Shaping a minibinder against a four helix bundle protein

The surface this binder covers is made of helices and neighboring loops, with nonpolar side chains lying among charged and polar ones. It belongs to a four helix bundle protein from Verrucomicrobiota, and the binder is a helical minibinder of 86 residues.

Target sequence: MPLVADFRFENLEVWKMATEIGHRVADLADRIASEGKTSYADRLRSESLSISSILAAGSAYPTKLEFSEFVGRARAATLELANLIIFFAERELLSEAEEAELVNMLKRESKMLDNFRQSLERAERSEAAVA

Starting binder: MSAAEKVKAEAAEIKRKFLAGEIDADDAAAPANILQMYGVKGIDEPPEVKERIRRFLDEFLEEIRRLAEERRERERERERERERER

Predicted structure:
Amino acid sequence: MPLVADFRFENLEVWKMATEIGHRVADLADRIASEGKTSYADRLRSESLSISSILAAGSAYPTKLEFSEFVGRARAATLELANLIIFFAERELLSEAEEAELVNMLKRESKMLDNFRQSLERAERSEAAVA
Amino acid sequence: MSAAEKVKAEAAEIKRKFLAGEIDADDAAAPANILQMYGVKGIDEPPEVKERIRRFLDEFLEEIRRLAEERRERERERERERERER
């Protein structure tokens, strides 16, 4: 067991998947940097953290509606990263197999984020109706 | 009904919906995460009661994770079987 309690965002399935994607993209970035393309690698490193960072920040907000807006921004970051992966694959910086794996992870994350966003909004409306 | 009983009833309803197929495996965690994240907010109870509810919700989320992964694995096995039968 950890010595300190986890942050609440650490239990989010969308955050866990974002972190897994982030590590995979960071590993790709490390390889690209070792091949001398450091500006491309730096771009990937920056984007590898965007999804999880947006989710962590959004979890600090007190209402589900506020958090859902951040979840929407996290989904946009997911699509931006997918665009970047597709572009780098066309530049032959990763194989077709690597591209397919990362794009599939990003598609699943995008679906999970949209479902989570909708669930937050639905739950907010249900609480308002009871009040 | 106590705050703990209300939280348990909400968790049971999420599980019922999942087992009935009303929640697909890829988004089963969303309602469970929301309950885990917000379920104790605004509850007028002592800190030790809130902590017991938080532990229950952590365990509930892990249960939903297991059930969702089991369903996804069964779906993957069915897909592999269909491919072998071609």

All structures and binding outcomes here are computational estimates, and none has been measured. Each variant is compared with the reference, meaning the best design so far. Replacements are always in the binder.

Problem: What does I34Y, in the binder's second helix, do to the starting design?

Solution: Predicted affinity is far lower, and I34 stays. The isoleucine nestles against target K64, F116, S119 and L120, whereas with tyrosine the binder cannot be placed reliably. The large ring probably does not fit.

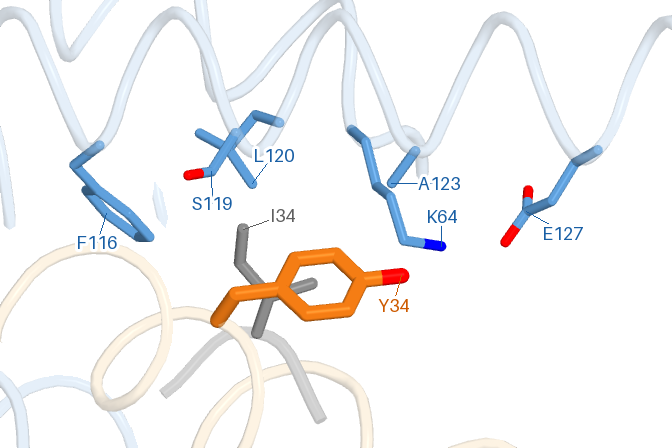
I34Y near target K64, F116, S119 and L120, with the old side chain gray, the new one orange and target residues blue. Here and below, any dashes link polar atoms that lie close in one sampled model; a bond that most other predictions lack is treated as absent in the text.

Problem: How does D27E/L61I, in the second and third helices, compare?

Solution: It is favored by the calculation and becomes the reference. The longer E27 gives up the aspartate's hydrogen bond to target N115. L61 only grazed target N11, while I61 rests against target E13. Binder D26 gains contact with target R108, and binder R65 loses its packing on E13 and its hydrogen bond to the N11 backbone. Neither replacement can be credited alone.

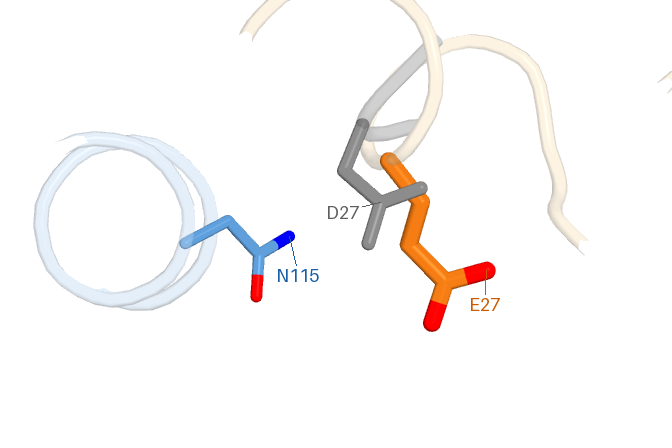
D27E beside target N115.

Problem: What follows from reversing a charge in a binder loop with K41E?

Solution: Predicted affinity is about the same, so the reference stands. The lysine's hydrogen bond to the backbone of target P62 is lost, and glutamate just brushes target R8. Weak attraction to that arginine may offset the loss.

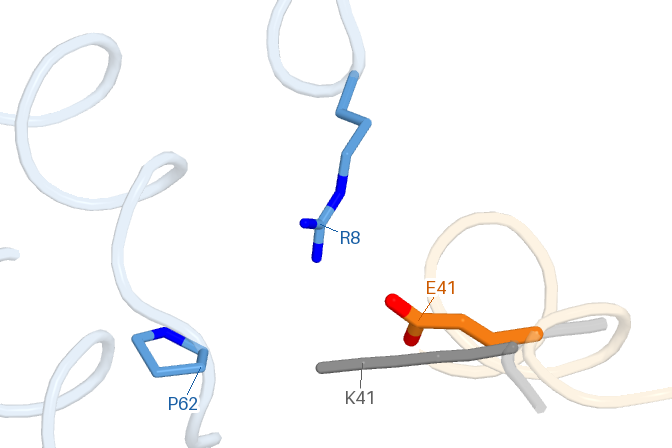
K41E with target R8 and P62.

Problem: Suppose the second helix exchanges an amide for a hydrocarbon, Q36L. What happens?

Solution: The variant is predicted to bind much more weakly and is dropped. Q36 makes only light contact with target N11, yet leucine leaves no dependable model of the complex. That contact does not explain so large an effect.

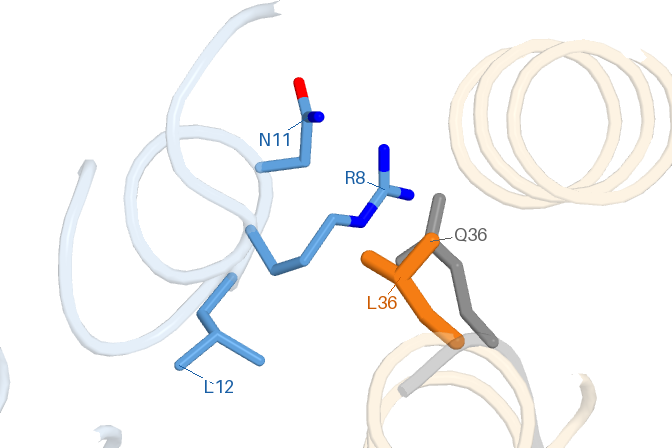
Q36L near target R8, N11 and L12.

Problem: How does tryptophan fare in the second helix, as I34W?

Solution: The calculation strongly disfavors it, and isoleucine remains. Its packing against target F116, S119 and L120 gives way to an uncertain binding arrangement. As with tyrosine, excess bulk is the likely cause.

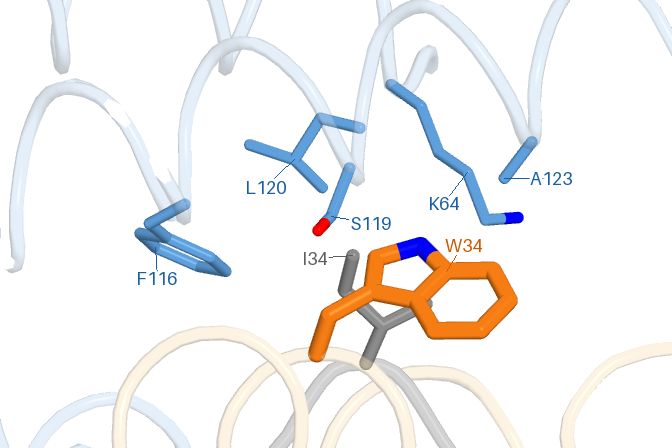
I34W among target K64, F116, S119, L120 and A123.

Problem: What is the effect of P31Q, within the second helix?

Solution: This replacement is expected to enhance affinity and is carried forward. Both residues scarcely reach target S119, but their neighbors change. Binder E27 gains hydrogen bonds to target N115 and S119, and the backbone of binder D26 bonds to N115, although D26 and binder A29 lose some packing. Removing proline may let the helix settle into better hydrogen bonding geometry.

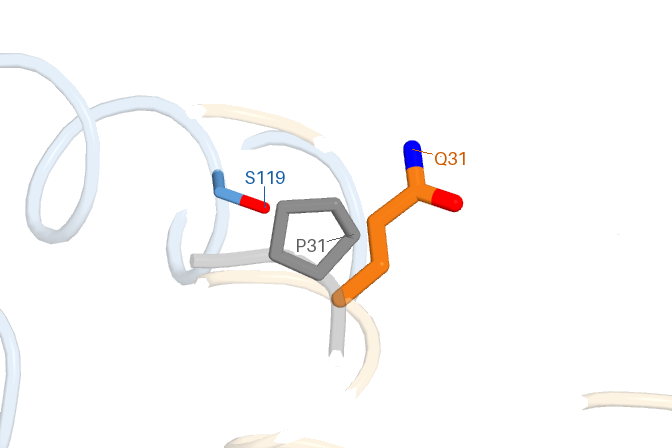
P31Q beside target S119.

Problem: What about a smaller side chain in the second helix, I34A?

Solution: Predicted affinity falls steeply, so the reference is unchanged. Alanine hardly reaches target F116, S119 and L120, which isoleucine covers along with K64 and A123. The binder shifts, making new contacts but losing the hydrogen bonds of its D26 and E27. Taken with the aromatic variants, this suggests a site suited to a medium-sized nonpolar group.

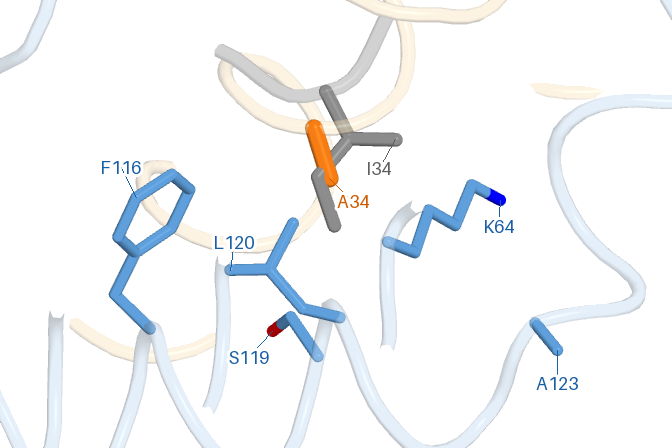
I34A with target K64, F116, S119, L120 and A123.

Problem: Y38E/I61D puts acids in the second and third helices. How does the calculation respond?

Solution: It disfavors the pair heavily, and neither is kept. E38 retains the tyrosine's contact with target K64 and adds a salt bridge, but lies near the negative target E127. D61 loses the isoleucine's packing on target E13. Repulsion and lost packing could both contribute, and their shares cannot be separated.

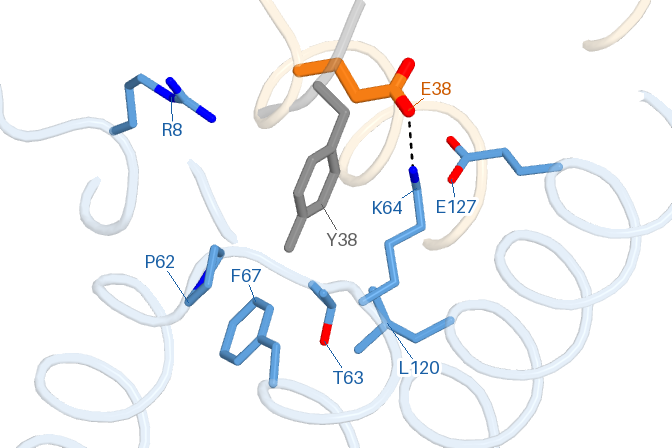
Y38E near target T63, K64, F67 and E127.

Problem: With Q31 now in the reference, what does the loop replacement K41E do?

Solution: The variant is predicted to bind more tightly and becomes the reference. E41 again only skims target R8, while binder M37 gains packing on R8 and binder E27 loses its bond to target N115. In this background K41 already lacks its hydrogen bond to target P62, so placing a negative charge near R8 may cost less than before.

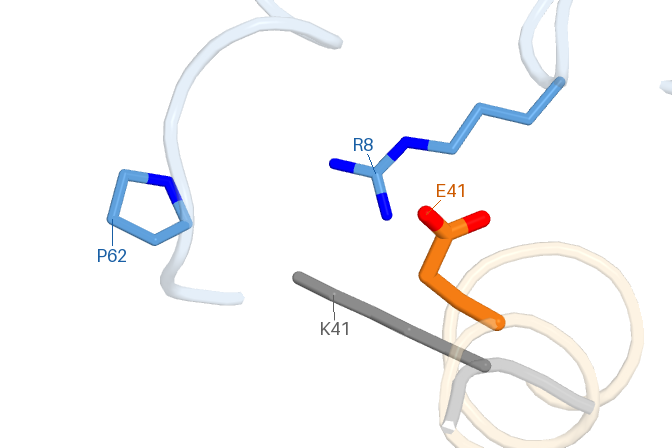
K41E beside target R8 and P62.

Problem: What comes of adding bulk to the second helix with A28V?

Solution: Predicted affinity is essentially unchanged, and alanine is retained. Neither residue makes lasting contact with the target, which probably accounts for the indifference.

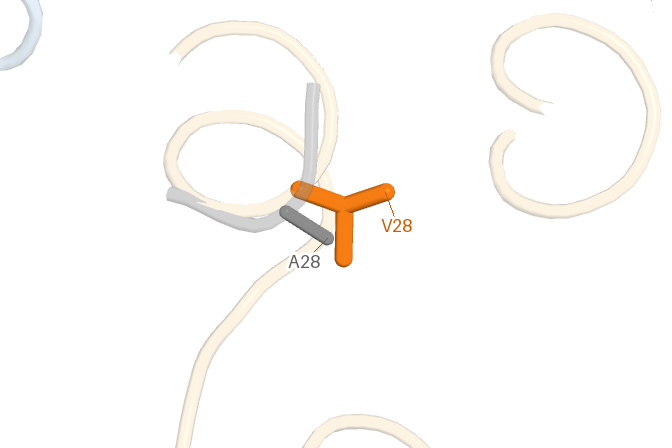
A28V, with no target residue close enough to be drawn.

Problem: And A30H, a little further along that helix?

Solution: It is expected to reduce affinity and is set aside. Alanine sits against target F116. Histidine also reaches target M112 and N115 and hydrogen bonds to the M112 backbone, but binder D26 loses its backbone bond to N115. The ring may crowd a place where the helices approach closely.

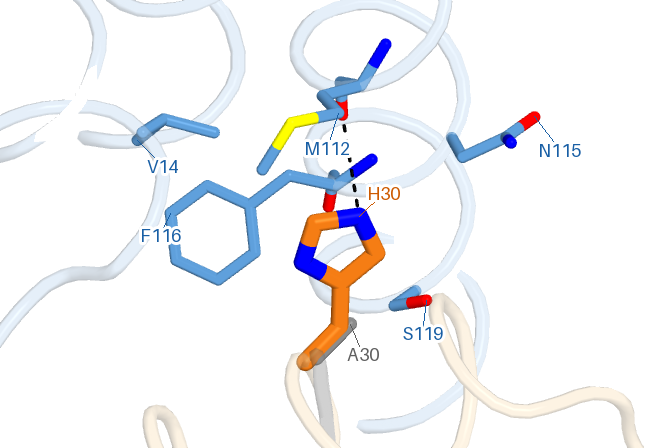
A30H against target M112, N115 and F116.

Problem: Where does A29H/M37Q, both in the second helix, leave the design?

Solution: Predicted affinity is lower, and the reference holds. H29 lies more fully against target E13 than alanine did, while binder I61 loses contact there. Q37 hydrogen bonds to the backbone of target R8 and still meets R8 and L12, but lacks the methionine's reach to target S59 and F67. Lost nonpolar packing is a plausible cause, though neither replacement is tested alone.

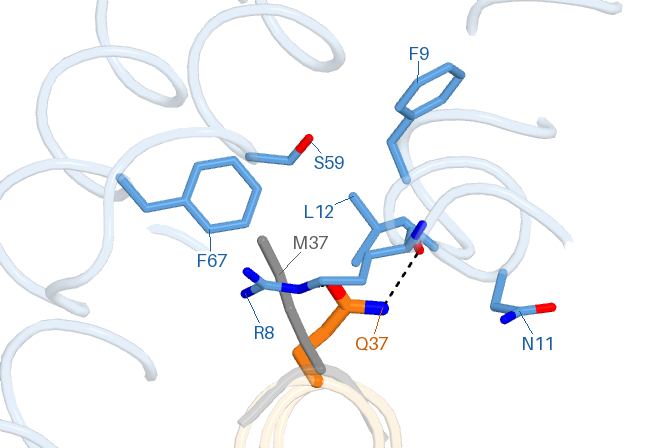
M37Q among target R8, L12, S59 and F67.

Problem: What if D26M removes a charge early in the second helix?

Solution: The calculation disfavors it, so D26 stays. Methionine keeps the backbone hydrogen bond to target N115 and lies along target K111, M112 and N115, but forfeits the salt bridge to target R108. The charge pair appears to be worth more than the added packing.

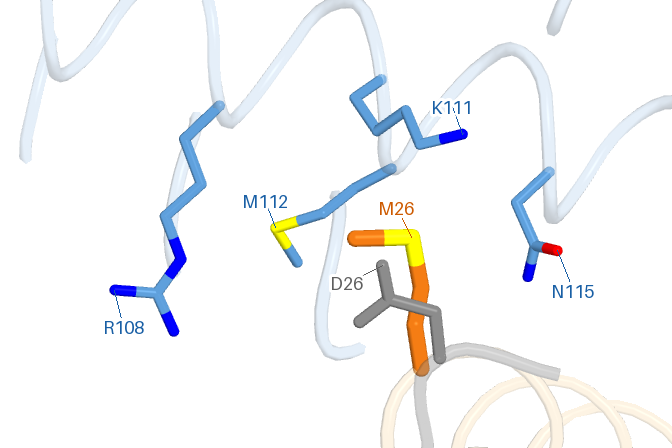
D26M with target R108, K111, M112 and N115.

Problem: How does D58A, in the third helix, turn out?

Solution: Weaker binding is predicted, and the variant is discarded. Aspartate lightly touches target N11 and K16, and alanine has no consistent partner. Binder R65 also ends up near K16 instead of target R108. The acid may help balance positive charge here, but the contacts give no firm explanation.

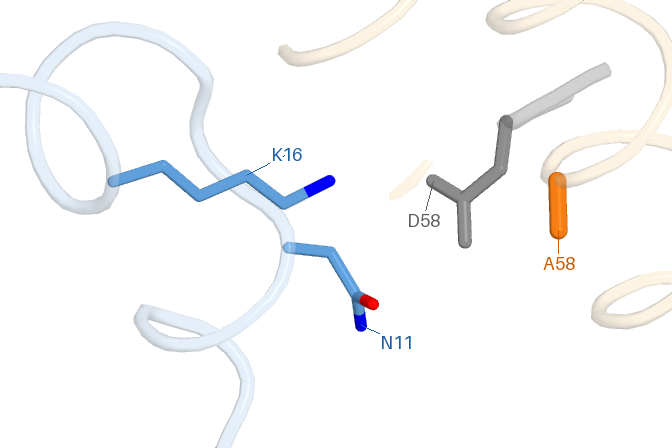
D58A near target N11 and K16.

Problem: What results from Q31Y/I61Q, spanning the second and third helices?

Solution: The pair is expected to reduce affinity and is not adopted. Y31 presses on target S119, which glutamine only grazed, and hydrogen bonds to target R122. Q61 exchanges packing on target E13 for a hydrogen bond. Meanwhile binder E27 loses its bond to S119, and binder Q36 its packing on target N11. These losses may outweigh the gains, with either replacement possibly responsible.

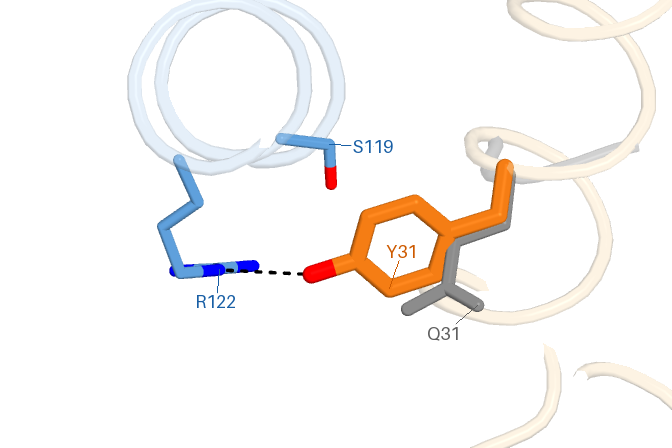
Q31Y beside target S119 and R122.

Problem: What does a long, positive side chain do in the second helix, as N33R?

Solution: Predicted affinity is much lower, and asparagine is kept. N33 hydrogen bonds to the target backbone at N11 and E13 while touching L12. Arginine keeps the N11 bond and L12 contact but loses the E13 bond, and binder D26 and Q36 lose contacts too. A short amide can both donate and accept hydrogen bonds, which probably suits this stretch of backbone.

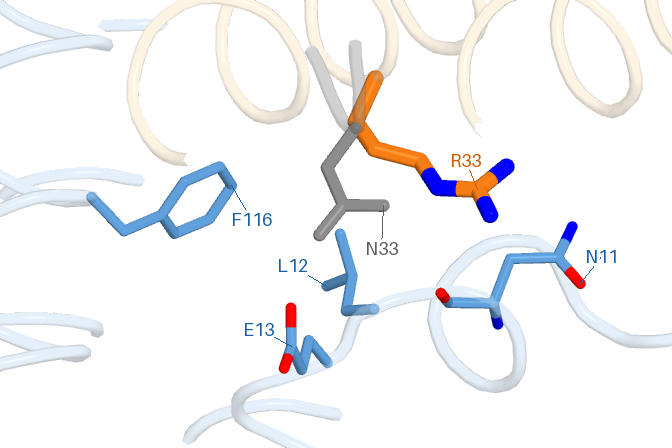
N33R with target N11, L12, E13 and F116.

The best design overall carries D27E/P31Q/K41E/L61I, and its predicted affinity is far higher than that of the start, with a confidently modelled interface.

Final binder: MSAAEKVKAEAAEIKRKFLAGEIDADEAAAQANILQMYGVEGIDEPPEVKERIRRFLDEFIEEIRRLAEERRERERERERERERER

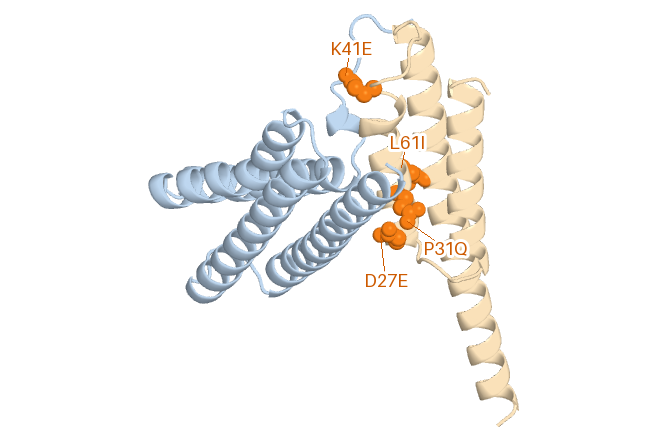
The final complex, with the target pale blue, the binder pale orange and side chains that differ from the start as orange spheres.

The predictions favor an interface carried mainly by the binder's second helix. Position 34 prefers a medium-sized nonpolar side chain, isoleucine, against target F116 and L120, and position 30 a small one against F116. Asparagine at 33 pairs with the target backbone, and aspartate at 26 with target R108. Glutamine is strongly preferred to leucine at 36, for unclear reasons.

Support for binder M37 against target L12 and F67, Y38 against target K64, I61 against target E13, and E27 reaching target S119 and R122 is less direct, since these positions change only in pairs. At the margins, the calculation favors glutamine over proline at 31, aspartate at 58, and glutamate at 41 once Q31 is present. It argues against aromatic rings or alanine at 34, histidine at 30, arginine at 33, and new contacts bought by disturbing this core of packing, backbone hydrogen bonds and paired charges.